Engineer: The target is a nuclear transport factor 2 family protein from Geodermatophilaceae: MQIPADPTVTVRGALDQQAGEAVWATVATVYAGFLTGDARAVDTVLDGNVTIWNHDHAPLLHGTADLDAVRAGRVDAPATGPAVATLTPREVLVDGVGEVAWCRHLLDVGYADGTTSTARVTDVLRRAGDGWLICHHHEQELPAAGLP

The starting antibody Fv, numbered sequentially along each chain, is: VH: QVQLVQSGAEVKKPGASVKVSCKASGYIYSSYYFSWVRQAPGQGIEWMGWIKLSKDDSNYAQKVQGRVTMTTDRSTSTAYMDLRSLRSDDTAVYYCARSTTRIRIIDLYTYYDEVWGQGTTVTVSS VL: DVVMTQSPLSLPVTLGQPASISCRSSQSLLFLNGEDYLNWFQQRPGQSPRRLIYKASNRDSGVPDRFSGSGSGTDFTLKISRVEAEDVGFYYCMQLLHFPYTFGGGTKVEIK

Computed backbone of the complex, before any changes:
């Protein structure tokens, strides 16, 4: 069983460290949910109107309804993929002002065959009660050499 | 679509080396790597190793560690497997495969696809 | 390394009859996300391997529905509901959870 590593969280601006770490804990819930295959856990930290950019899906996803549809089946690329053994966030940087925060980090993905990939992740969050919800998520794989 | 074309059959003597090429053609979008396997006559498939095109990282099976070098040429999208100090039990059909892995974390999606080359027969005999 | 044991090693089948191939793993292939990381491959005579089934039970694109996979954990089965002449060849299970990936020894399907 692999659980996401606890990275150093750098907090800037008007957001205090405790709030910045709460923002990160919200984002980290996505990774814990991914590793256990628990889409409901992931959805607990998403705003119902969340927007999502994925690097290999051209349309912007609107809300958890679009996300559910994509999860139910990709018409052109079924989920054939390998086990992901580790997700290792690094260079976590959180800023915030008022009711809005944004979190950027690198994410190292370790696959069961020992190969790795790295993505840039940007999340925009809003306060919701005593916590935070992700209202925009962008994940983008770093380019391989020789991309067209 | 991606196609893999391997170099032609080789006949070698024990102690020689062989270098098999595997050229990928077609559209290449994401991170990917090349795997090499072999299949001796009448036997199952044996994994030999992989190499990533973008980072030149490689990993070899213990049985061939020290005798194999896998390389790539990014300008031609070609992978190479060089096996040295050949023995008669290295006689096999050698296959390359190009593997693509993609991930979308928030929709719990992983994608894995592989394309296989046609195979290269290497015969090692005295 | 994870040992993958297939049975039978040779499977002569009458055309149009069912075939069943078993695969046993020395370690569980059930991952914490609820998926079993076991693939089935077909290798027709003189050809490279082709993936038939991924994650124990899902048919790959273009694979006829006469092929089905089942099982979980350590015990897995590939079934061909009605064997056709084109189904002759070797069938391999492969685990994709524990490094290094390993294959079963193969099952030769032939028409008797």

Analyst: Every structure and every effect on binding here is a computational prediction, not a measurement.

Engineer: What does heavy-chain S31N+R102K do? S31 hydrogen-bonds to target E141, and R102, in CDR-H3, rests against target D56.

Analyst: Predicted affinity is about the same, so the starting design remains the running best. N31 lies against target A144, and K102 only grazes target D56 and E141. Both substitutions keep their chemical character, which may explain the tolerance.

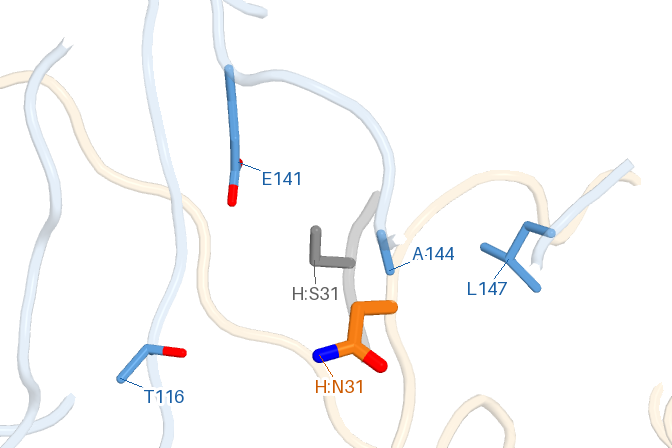
Heavy-chain S31N, with the old side chain gray, the new one orange, and target T116, E141, A144 and L147 blue. Dashes in these pictures mark polar contacts in a single prediction; only those that persist from model to model count as bonds in the text.

Engineer: How about heavy-chain Y112K + light-chain S61G? Y112 covers target G81 and P82, with a backbone hydrogen bond to target T80, while S61 brushes target P78.

Analyst: Predicted affinity decreases sharply. K112 keeps the backbone bond but loses the packing, and G61 hardly reaches the target. Lysine probably cannot replace a flat ring against glycine and proline, though the two substitutions' effects cannot be separated.

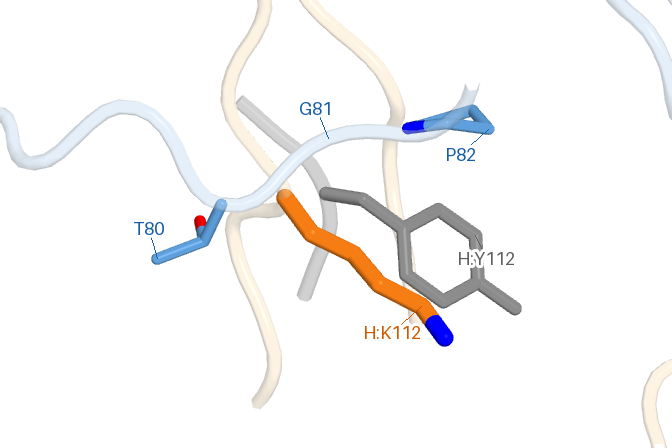
Heavy-chain Y112K beside target T80, G81 and P82.

Engineer: And heavy-chain R104T + light-chain Y101T? R104 meets target N54 and forms a salt bridge with target D56. Y101 contacts target A112 and D113, hydrogen-bonding to the latter's backbone.

Analyst: This step is expected to hurt. T104 stays against the same residues but trades the salt bridge for a hydrogen bond to target R74, and light-chain T101 has no stable contact. Shortening either side chain could be responsible.

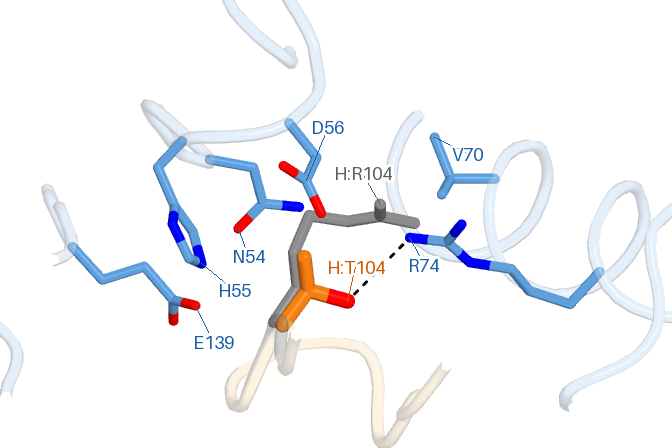
Heavy-chain R104T near target N54, D56 and R74.

Engineer: What happens with heavy-chain Y109V + light-chain L97P? Y109 lies along target R74, A77 and A79, hydrogen-bonding to the A77 backbone. L97 skims target A83 and A112.

Analyst: Predicted affinity is much lower. V109 still meets target R74 and A79 but loses A77, and P97 grazes target A112. Valine lacks tyrosine's reach and hydroxyl, while proline may distort CDR-L3.

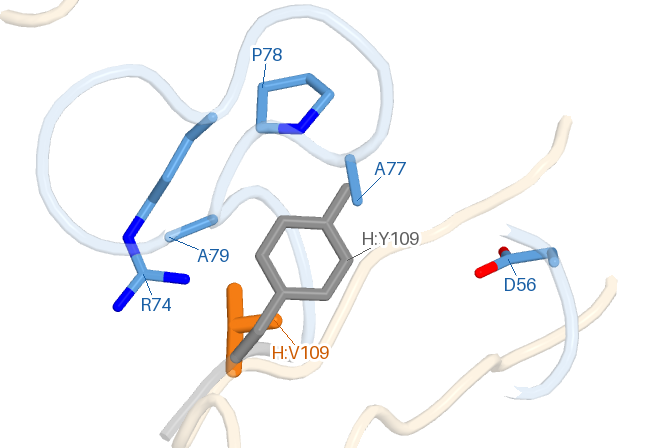
Heavy-chain Y109V with target R74, A77, P78 and A79.

Engineer: Consider heavy-chain W50Q+I106W. W50 touches target T115 and hydrogen-bonds to the backbone of target D113. I106 nestles among target L46, I52 and H137, its backbone bonded to target R71 and E139.

Analyst: The pair is expected to reduce affinity greatly. No reliable binding arrangement emerges, so there are no new contacts to interpret. Tryptophan may be too bulky for isoleucine's pocket, and losing the W50 ring could also matter.

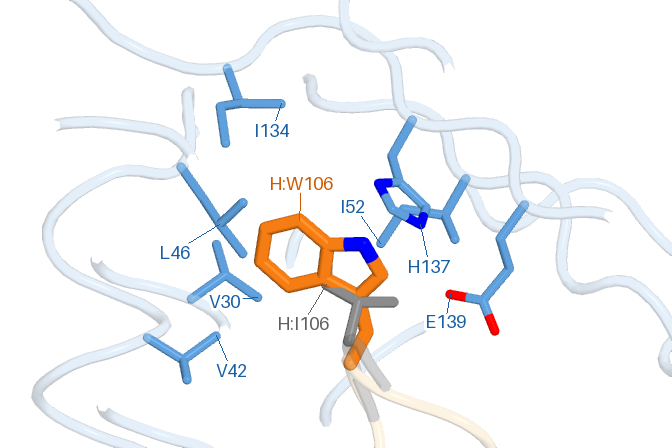
Heavy-chain I106W among target L46, I52, H137 and E139.

Engineer: What about heavy-chain R104Y + light-chain D60L? R104 has its salt bridge to target D56, and D60, in CDR-L2, just reaches target T80.

Analyst: Predicted affinity increases, and this becomes the running best. Y104 lies against target H55 and hydrogen-bonds to target D56, while L60 settles onto target T80. Tyrosine plausibly adds ring packing while keeping a polar link, and leucine may suit threonine's methyl group better than aspartate does. Neither can be credited alone.

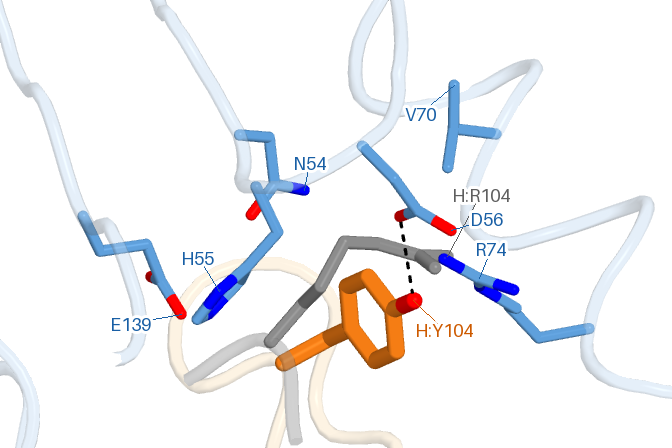
Heavy-chain R104Y near target N54, H55 and D56.

Engineer: From there, what does heavy-chain Y112W + light-chain F99V do? Y112 spans target T80 to P82. F99 covers target A112 to G114 and shares a backbone hydrogen bond with A112.

Analyst: It is expected to hurt badly. W112 keeps the packing and hydrogen-bonds to target T80, but V99 retains only target D113, and light-chain L96 loses its backbone bond to target A83. Valine may cover too little surface, or the larger tryptophan may displace its neighbours.

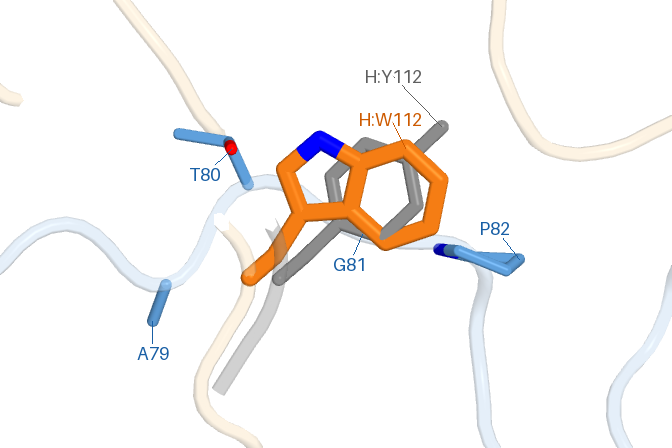
Heavy-chain Y112W beside target A79, T80, G81 and P82.

Engineer: And heavy-chain Y27E+W50D? Y27 brushes target P148, while W50 now lies over target G114 and T115, still bonded to the D113 backbone.

Analyst: Predicted affinity decreases steeply. E27 only skims target P143, D50 has no lasting contact, and heavy-chain Y33 loses its hydrogen bond to the backbone of target T116. A likely cause is replacing a broad ring with a short acid near the acidic target D113, although Y27E may contribute.

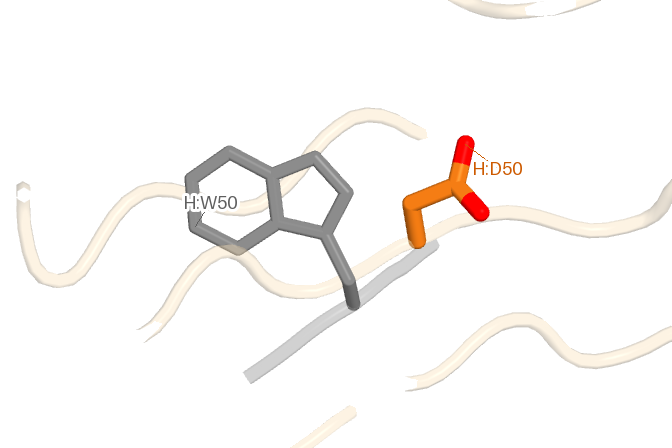
Heavy-chain W50D, with the old binder overlaid on the new pose and no target residue near enough to draw.

Engineer: How does heavy-chain I105L + light-chain Y101T fare? I105 sits among target Y31, F34, L107 and E139, its backbone bonded to E139. Y101 now touches just target D113.

Analyst: This step is expected to enhance affinity, and both substitutions join the running best. L105 keeps the same partners, light-chain T101 meets target A112 and D113, and light-chain N39 and R51 gain hydrogen bonds to the backbone of target T80. Leucine's branching may fit this largely hydrophobic pocket better. Y101T also appears in an unfavorable pair, so its effect may depend on its surroundings or be masked by its partner.

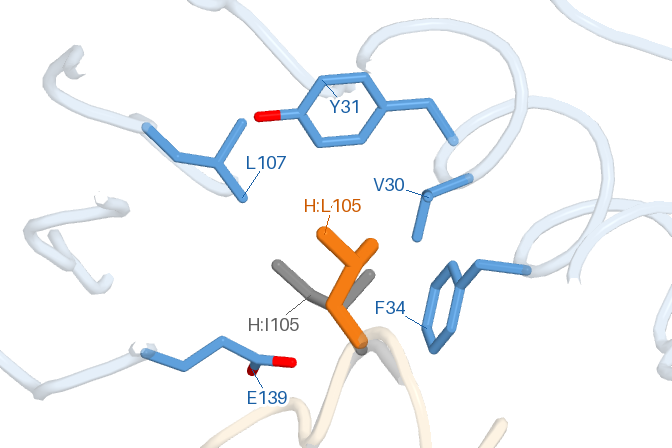
Heavy-chain I105L among target Y31, F34, L107 and E139.

Engineer: What about light-chain L96S+L97P? L96 rests on target G81 and P82 and bonds backbone to backbone with target A83. L97 lightly touches target A83 and A112.

Analyst: Predicted affinity is far lower. S96 and P97 make only glancing contacts, without the bond to target A83, and light-chain N39 loses its bond to target T80. Serine offers little packing surface. Both steps containing L97P fare poorly, suggesting that proline distorts the loop, but neither isolates it.

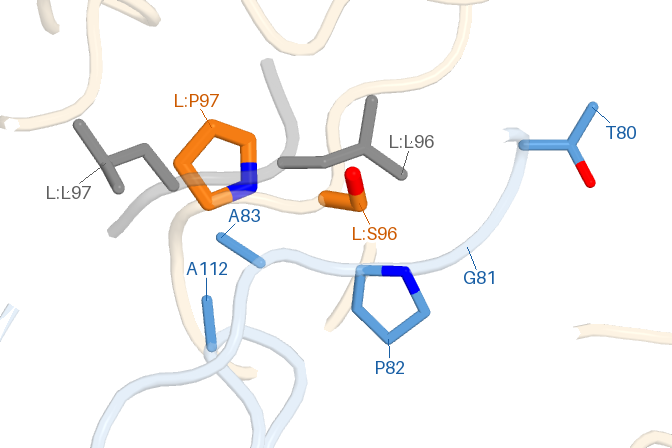
Light-chain L96S+L97P with target G81, P82, A83 and A112.

Engineer: Take heavy-chain I106E+Y109I. I106 is surrounded by target L46, I52, L67 and H137. Y109 contacts target R74 and A77 and hydrogen-bonds to the backbone of target P78.

Analyst: Together they are expected to reduce affinity severely. E106 forms a salt bridge with target R74, but keeps only L67 from that pocket and sits near the like-charged target E139. I109 scarcely meets target R74, and heavy-chain I103 and L105 lose target F34. An acid probably suits this greasy pocket poorly, and losing the tyrosine may add to the cost.

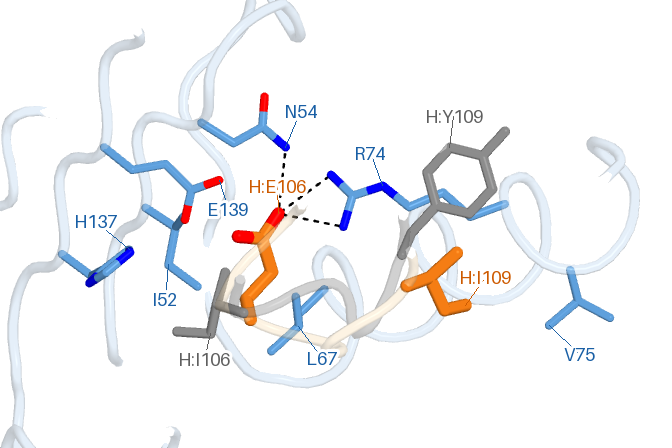
Heavy-chain I106E+Y109I with target I52, L67, R74, H137 and E139.

Engineer: What does heavy-chain S30M + light-chain F31I do? S30 touches target A144 and L147, hydrogen-bonding to the A144 backbone, and F31 grazes target L35 and V84.

Analyst: Predicted affinity is essentially unchanged, and the running best stands. Neither new residue holds a contact, which suggests these peripheral interactions contribute little.

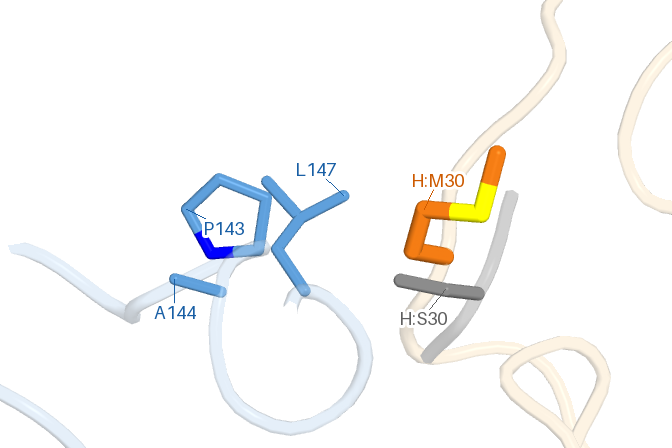
Heavy-chain S30M near target P143, A144 and L147.

Engineer: And light-chain L32F+P100M? L32, in CDR-L1, leans on target L35, while P100 just reaches target A112.

Analyst: There is a large decrease in predicted affinity. F32 merely brushes target M1, M100 has no stable contact, and heavy-chain W50 loses its hold on target D113 and G114. The small local losses hardly explain this, but the proline may help shape CDR-L3 and support its neighbours.

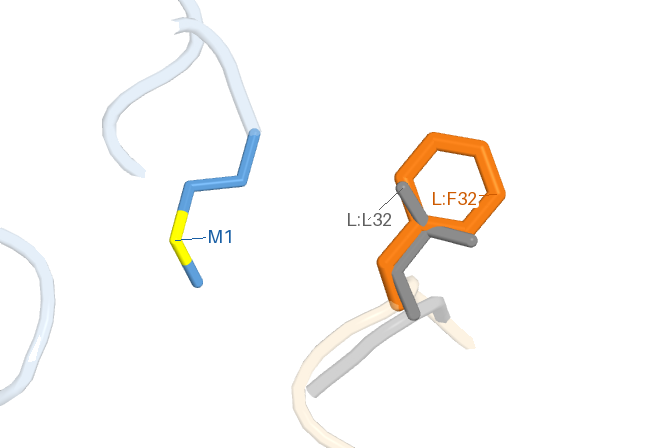
Light-chain L32F near target M1, with the old binder overlaid on the new pose.

Engineer: How about light-chain L32P+Y37F? L32 again starts against target L35, and Y37 lies on target P82 and A83.

Analyst: The pair is expected neither to help nor to hurt, and is not kept. P32 skims target M1, L35 and T36, while F37 preserves the ring's contacts. The hydroxyl therefore seems dispensable, as does leucine at 32, perhaps because light-chain F31 now meets target L35.

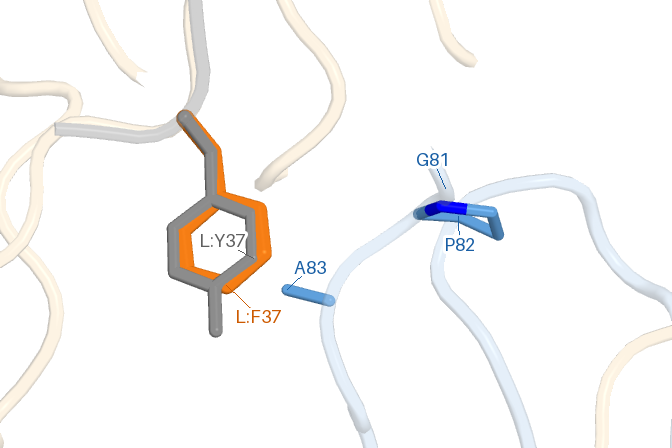
Light-chain Y37F beside target G81, P82 and A83.

Engineer: Which design is best overall?

Analyst: The one carrying heavy-chain R104Y+I105L and light-chain D60L+Y101T. Its modelled interface is confident, and its predicted affinity is far higher than the starting design's: VH: QVQLVQSGAEVKKPGASVKVSCKASGYIYSSYYFSWVRQAPGQGIEWMGWIKLSKDDSNYAQKVQGRVTMTTDRSTSTAYMDLRSLRSDDTAVYYCARSTTRIYLIDLYTYYDEVWGQGTTVTVSS VL: DVVMTQSPLSLPVTLGQPASISCRSSQSLLFLNGEDYLNWFQQRPGQSPRRLIYKASNRLSGVPDRFSGSGSGTDFTLKISRVEAEDVGFYYCMQLLHFPTTFGGGTKVEIK

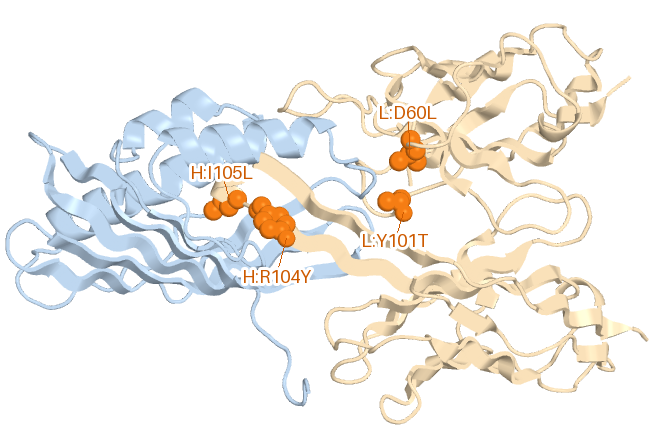
The whole final complex, with the target pale blue, the binder pale orange and the substituted side chains as orange spheres.

Engineer: What does this target want from a binder?

Analyst: The predictions favor a CDR-H3 with aliphatic side chains in the target's hydrophobic pocket: heavy-chain I103, L105 and L108 around target F34, and heavy-chain I106 against target L46, I52 and L67. Tyrosines at heavy-chain 104 and 109 add both packing and hydrogen bonds, while heavy-chain R102 and D107 meet opposite charges.

They also favor covering target T80 to A83 with heavy-chain Y112, light-chain L60 and L96, and a ring at light-chain 37. Heavy-chain W50 and light-chain F99 supply aromatic surfaces for target A112 to T115, where a small threonine suffices at light-chain 101. Heavy-chain 30 and 31 appear tolerant.

Because substitutions come in pairs, individual blame is uncertain. Still, the predictions argue against acid or great bulk at heavy-chain 106, replacing heavy-chain W50, Y109 or Y112, shrinking light-chain L96 or F99, and adding proline at light-chain 97 or removing it at 100.